Student: The site on the bacterial protein GrpE is a helical surface rich in leucine and edged with charged side chains. How does a binder cover the greasy part while accommodating the charges? Here is the pair.

Target: MQNARRRAEDEIAKARKFALESFAESLLPVLDSLEAGLAIQSATPEQIREGAEATLRQLRSALERNKVLEINPTAGAKFDPHHHQAISMVPANQEANTVVTVLQKGYSIAERVLRPALVTVAAPK

Starting binder, 63 residues with two helices: SKKFVKKLKNLFKRLEKAVKEIKKAADDDDDDDDEEFMEKFAEILIEIADELFKVLLDLIEES

Here is the predicted structure of the unmutated complex.
């Protein structure tokens, strides 16, 4: 039983490293697309814009496939210290310790917070 | 323009280095620092992606 658990943990660690490699490699085609678009000398401004917008969608899709998630709570959401960092409390017409403003979005990967959302929260009344 | 090309070359260099380091670590059976490794390189990749967003949005705005 202990050996089976240890092998499972080793396989999970290997899978995470390969997932990180896959994420890194998924960004290479996005860079290739942008480089190719910038090299086109005869493209109209509209064609350049459309190509950049398509490349932006490719980048979002790559982030989604690799479980890179934005932390951007809505106003009124309860403050969650695991995902949010409060920099100040402000007067607001809402329940205390709820988010008033998101000053900077956060991000997570594989359910791990890399950067919390920086927020202001409602002060006690 | 030249500013976008320069930024892109820098992003390629950083990404290629990150890919090399991740592949080397993925082939290594050493479990030490797996959590620290993942956090470090995940953050590097997020920063690259964020810079790509900025370049693309700037390109859209300027075209």
């Amino acid at each position: 039983m202990q050996n089976a658990r240890r092998r499972a943990e080793d396989e999970i660690a290997k899978a995470r490293k390969f997932a990180l490699e896959s994420f890194a490699e998924s960004l290479l085609p996005v860079l290739d697309s942008l480089e190719a678009g910038l090299a086109i000398q005869s493209a109209t401004p509209e064609q350049i814009r459309e190509g950049a917008e398509a490349t932006l969608r490719q980048l979002r899709s790559a982030l989604e496939r690799n479980k890179v998630l934005e932390i951007n709570p809505t106003a009124g959401a309860k403050f969650d210290p695991h995902h949010h960092q409060a920099i100040s409390m402000v007067p607001a017409n809402q329940e205390a310790n709820t988010v008033v403003t998101v000053l900077q979005k956060g991000y997570s990967i594989a359910e791990r917070v890399l950067r919390p959302a920086l927020v202001t929260v409602a002060a006690p009344k | 323009s030249k500013k976008f090309v320069k930024k892109l070359k820098n992003l390629f260099k950083r990404l290629e280095k990150a890919v090399k380091e991740i592949k080397k670590a993925a082939d290594d059976d050493d479990d030490d620092d797996d959590e620290e490794f993942m956090e470090k390189f995940a953050e590097i990749l997020i920063e690259i992606a964020d810079e790509l967003f900025k370049v693309l949005l700037d390109l859209i705005e300027e075209s």

Tutor: Each substitution is compared with the parent, the best design so far. All structures and outcomes here are computed, and none is measured.

Student: Is E39F, in helix 2, predicted to harm or help the complex?

Tutor: Harm. E39 only grazes target L114, whereas phenylalanine lies against both I109 and L114. But the binder moves, and its L8 loses target L31 and E35, which may outweigh the local gain.

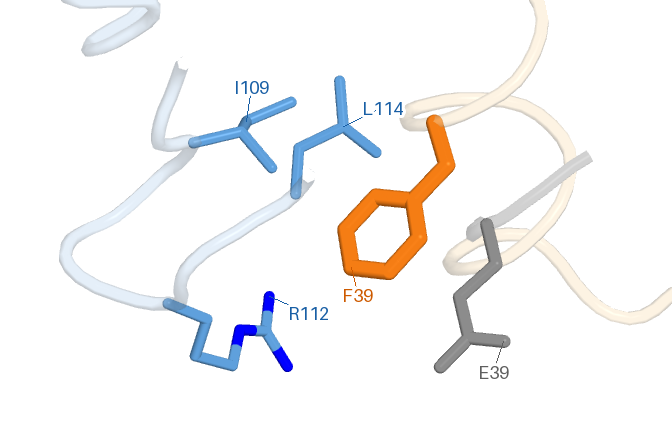
E39F near target I109, R112 and L114, with the old side chain gray, the new one orange and target residues blue. Dashes in these pictures mark polar contacts in a single prediction; some don't hold up in repeat predictions, and the text doesn't count them.

Student: Does L11Y in helix 1, with A49F in helix 2, improve predicted binding?

Tutor: No, it makes it far worse. L11 rests on target L31, and A49 just reaches target L59 and L63. The variant has no reliable placement. Either larger ring might crowd the interface.

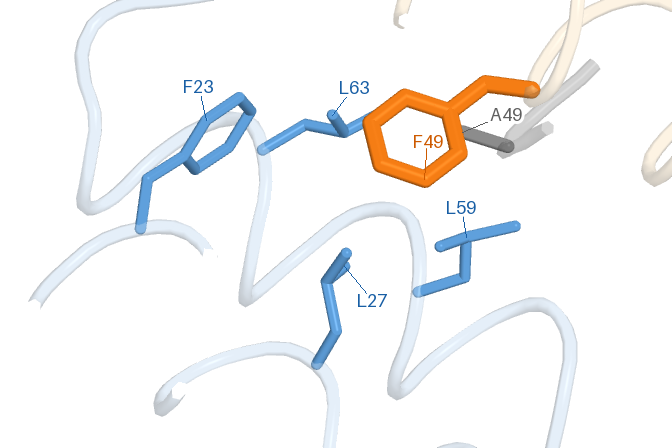
A49F beside target F23, L27, L59 and L63.

Student: How would you classify the modelled effect of L52K, in helix 2?

Tutor: Strongly detrimental. L52 sits against target L31 and L59, and with lysine no convincing complex emerges. Burying a charge among leucines is probably too costly.

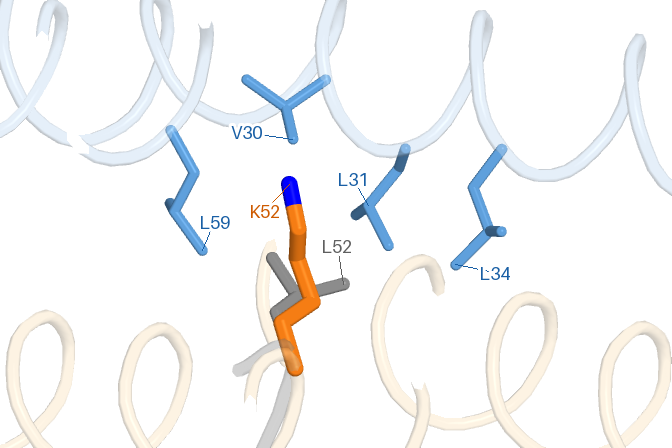
L52K laid onto the parent's pose, with target V30, L31, L34 and L59.

Student: Is L56I, in helix 2, expected to bind tighter, looser or the same?

Tutor: About the same. Both side chains touch target L34, A52, T55 and L56, so this spot seems to accept either shape. The starting design remains the parent.

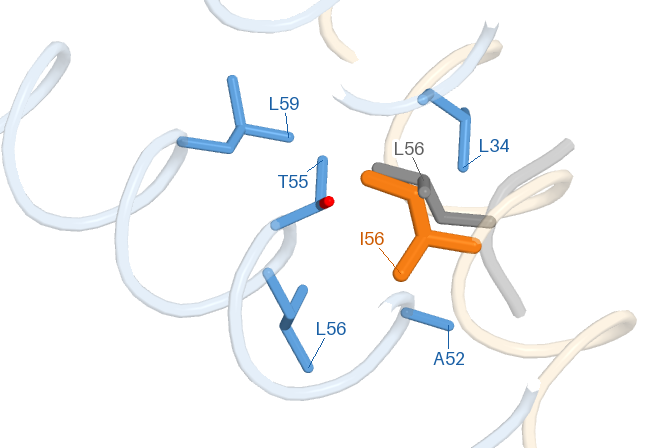
L56I among target L34, A52, T55, L56 and L59.

Student: Are E35L and L45F, both in helix 2, harmful or helpful?

Tutor: Very harmful, by prediction. Binder E35 skims target R16, while L45 nestles against target L20, F23 and A24. The variant finds no dependable fit. The lost charge or the added bulk could be responsible.

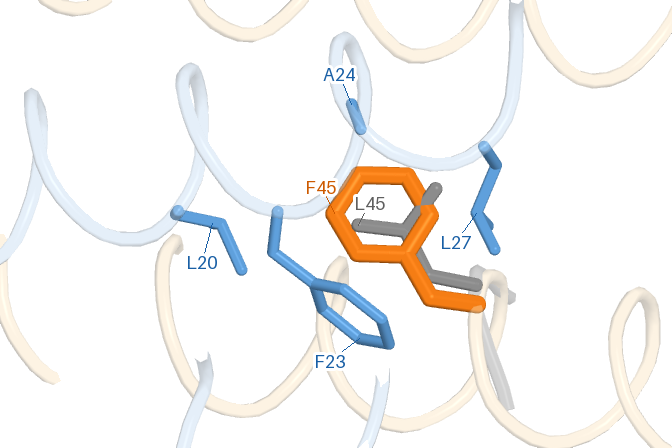
L45F laid onto the parent's pose, with target L20, F23, A24 and L27.

Student: Does E35D alone improve binding?

Tutor: Yes, it is predicted to, and it becomes the parent. Aspartate keeps the negative charge on a shorter side chain. Both acids only brush target R16, so the contacts don't explain the gain.

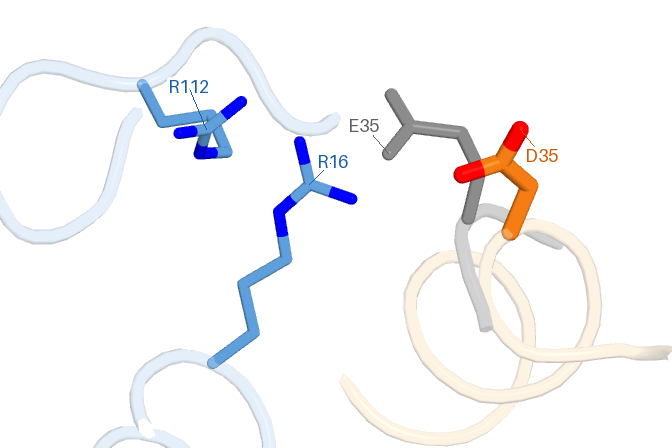
E35D near target R16 and R112.

Student: How do you classify F12M with I22L, both in helix 1?

Tutor: Detrimental to predicted affinity. F12 covers target L31, D32 and E35, while methionine meets L34, E35 and L38. Position 22 keeps target L20 but loses E21. Binder E16 also approaches target E35, a possible repulsion. Neither substitution can be blamed alone.

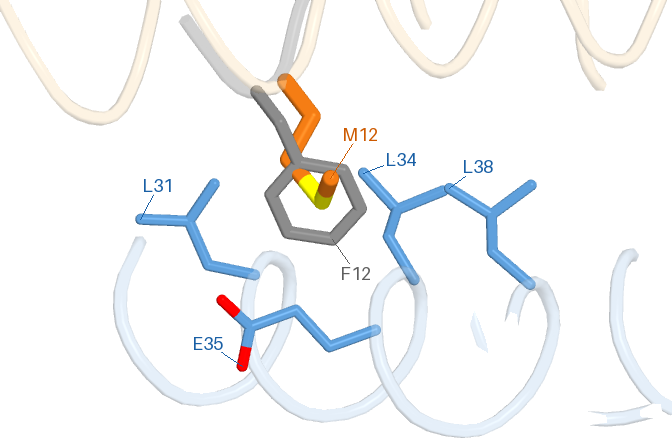
F12M with the old binder laid onto the new pose, beside target L31, L34, E35 and L38.

Student: What is the verdict on L15V in helix 1, with L57V in helix 2?

Tutor: Looser, in the model. Valine at 15 keeps target L27, L28 and L31 but no longer reaches A24. Position 57 loses its faint touch on target L56. Reduced coverage may matter, as may valine's weaker preference for helices.

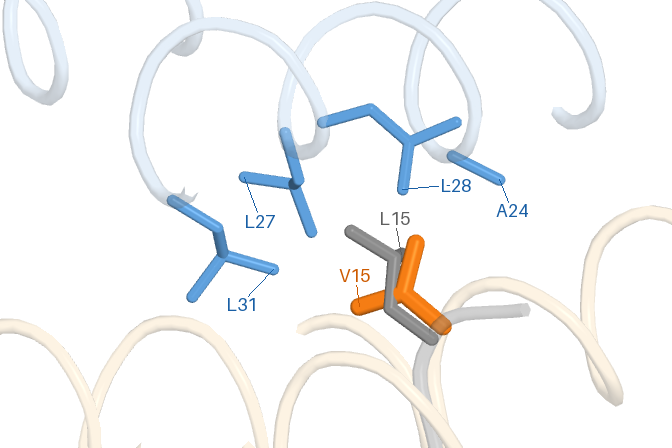
L15V beside target A24, L27, L28 and L31.

Student: On the current parent, is L56I harmful or helpful?

Tutor: Neither; it is predicted to be roughly neutral again. Isoleucine keeps leucine's hold on target L34, A52, T55 and L56, and is not carried forward.

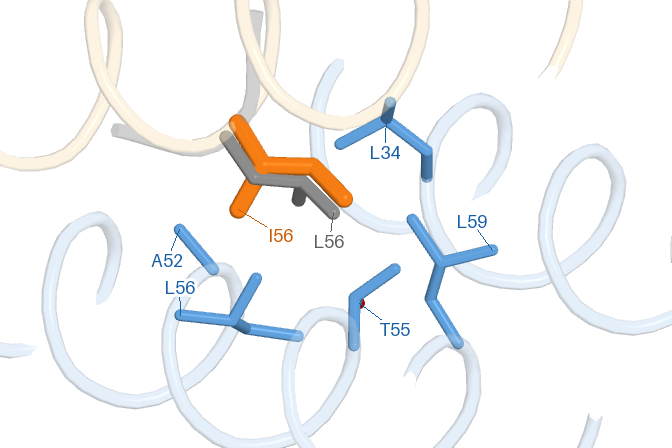
L56I with target L34, A52, T55, L56 and L59.

Student: Does L15I improve binding?

Tutor: No, predicted binding is far worse. Leucine fits against target A24, L27, L28 and L31, but its isomer yields no trustworthy complex. Like valine, isoleucine branches next to the backbone, which may suit this spot poorly. That doesn't explain why it fares worse than the valine variant.

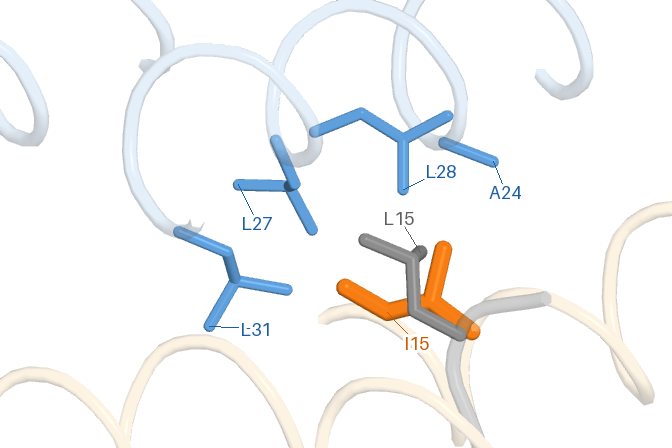
L15I beside target A24, L27, L28 and L31.

Student: How would you classify D27A, at the end of helix 1?

Tutor: Enhancing, as computed, so it joins E35D in the parent. Neither residue makes lasting contact with the target. Alanine may steady the helix or ease repulsion within the binder's run of aspartates, but that is inference.

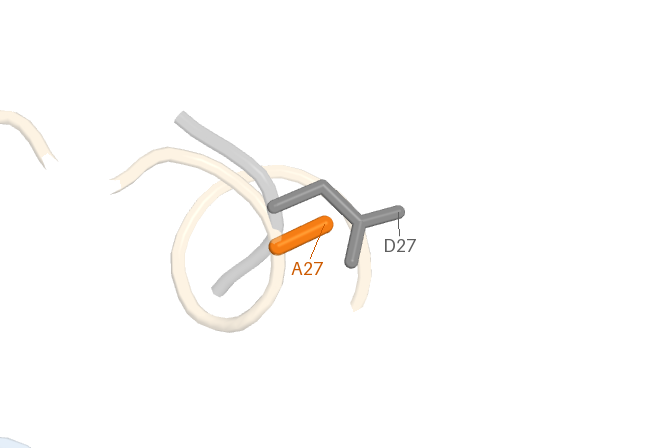
D27A, with no target residue close enough to draw.

Student: Tighter, looser or the same for A26K in helix 1, with F41L in helix 2?

Tutor: About the same, by prediction, so the parent stays. A26 grazes target K17 and E21; lysine leans on both and forms a salt bridge with E21. Position 41 loses a light touch on target L20. The effects may cancel, or both may be small.

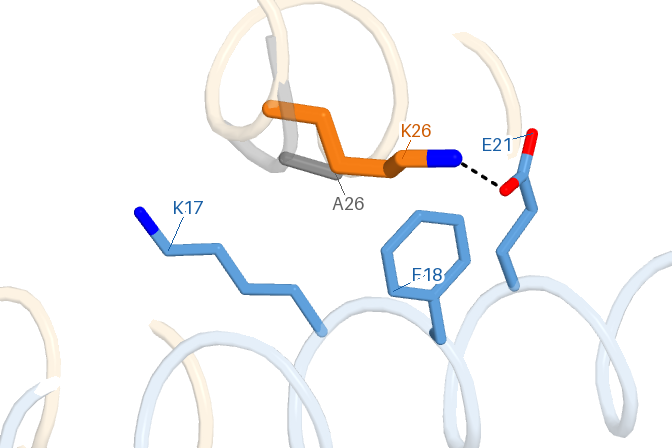
A26K near target K17, F18 and E21.

Student: Are I48L and L56P, in helix 2, harmful or helpful?

Tutor: Very harmful in the model. Position 48 trades slight contact with target L27 for L59. Position 56 loses target L34, A52, T55 and L56, and the binder repositions. Proline, which disrupts helices, is the likelier cause, though this trial doesn't isolate it.

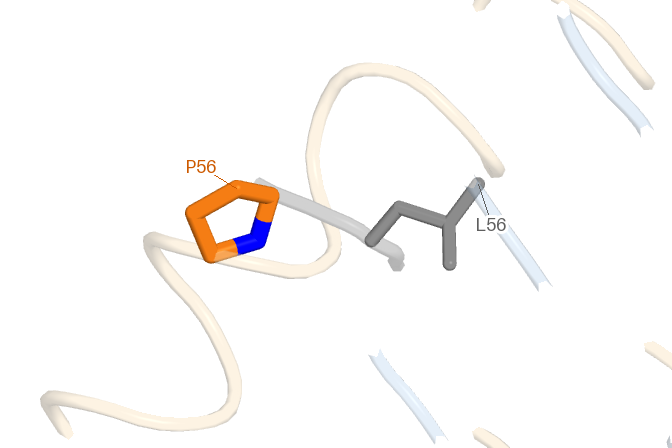
L56P with the old binder laid onto the new pose and no target residue close enough to draw.

Student: Does D29E, in the loop, improve binding?

Tutor: No, it's expected to be roughly neutral, and the parent stays. The charge is unchanged, but a glancing contact with target K14 disappears. So does the salt bridge from binder D34 to target K17, apparently at little cost.

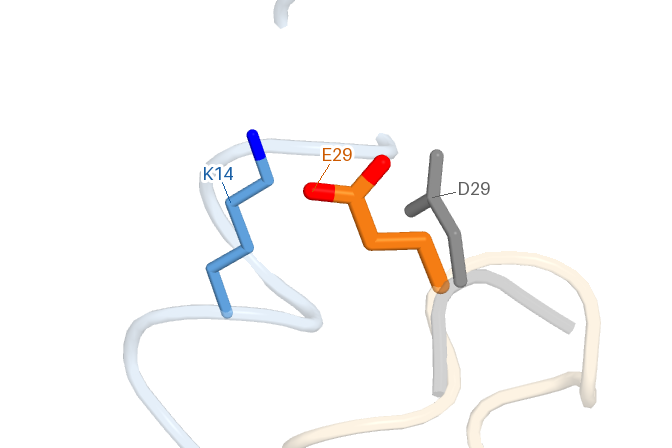
D29E near target K14.

Student: How do you classify V19I in helix 1, with F53E in helix 2?

Tutor: Enhancing for predicted affinity, and both enter the parent. Position 19 moves from target A24 to L27, L28 and L31. Position 53 gives up lying against target L56, L59, R60 and L63 and forms a salt bridge with R60. The binder resettles, bringing F12 onto target L34 and L38. Each new side chain suits its neighbors, but the credit belongs to the pair.

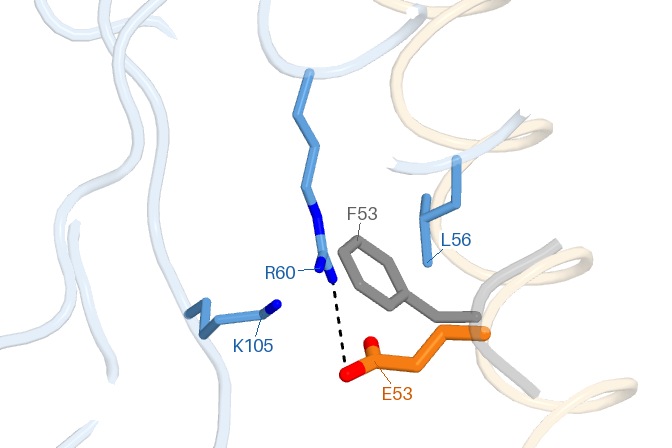
F53E with the old binder laid onto the new pose, near target L56, R60 and K105.

Student: What is the verdict on D34L with L45V, in helix 2?

Tutor: Much the same predicted binding, so neither is kept. Leucine at 34 lies along target A13, R16 and K17 but loses the salt bridge to K17, which binder D31 picks up, perhaps compensating. Valine at 45 retains target L27, L59 and L63 and loses F23.

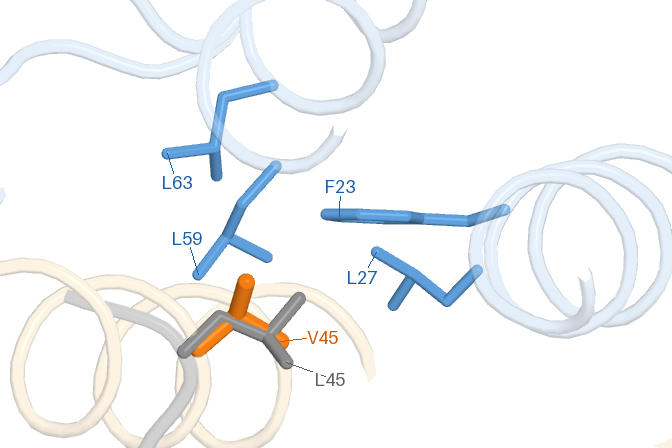
L45V among target F23, L27, L59 and L63.

Student: Is I60K, late in helix 2, harmful or helpful?

Tutor: Neither; it is modelled as roughly neutral and is not kept. I60 now only skims target R49, and lysine has no lasting partner. A charge seems tolerable where it can face water.

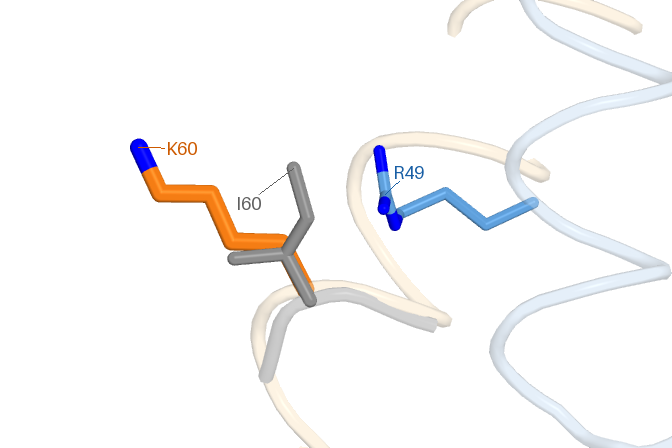
I60K near target R49.

Student: Which design is best overall?

Tutor: The one carrying V19I, D27A, E35D and F53E. It is predicted to bind far better than the start, with a confidently modelled interface.

Final binder: SKKFVKKLKNLFKRLEKAIKEIKKAAADDDDDDDDEFMEKFAEILIEIADELEKVLLDLIEES

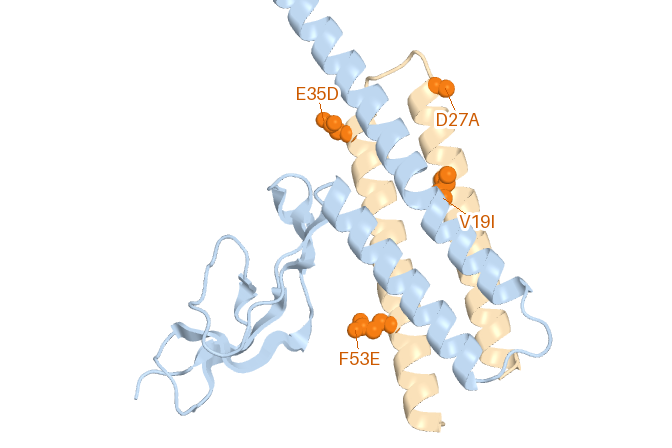
The final complex, with the target pale blue, the binder pale orange and side chains that differ from the start as orange spheres.

Student: So what does this target want?

Tutor: The predictions favor a nonpolar core with acids at its edge. On binder helix 1, F12, L15 and I19 cover the target's leucines from L27 to L38, with leucine preferred at 15. On helix 2, M38, F41 and L45 gather around target F23, while L52 and L56 meet target A52 and L56. At the rim, binder D34, D35, E39 and E53 pair with target K17, R16, R112 and R60, respectively, though the D34 bridge appears replaceable.

They disfavor lysine at 52, isoleucine at 15 and phenylalanine at 39. Larger rings at 11, 45 and 49, and proline at 56, are suspect too, although each appears only alongside another substitution.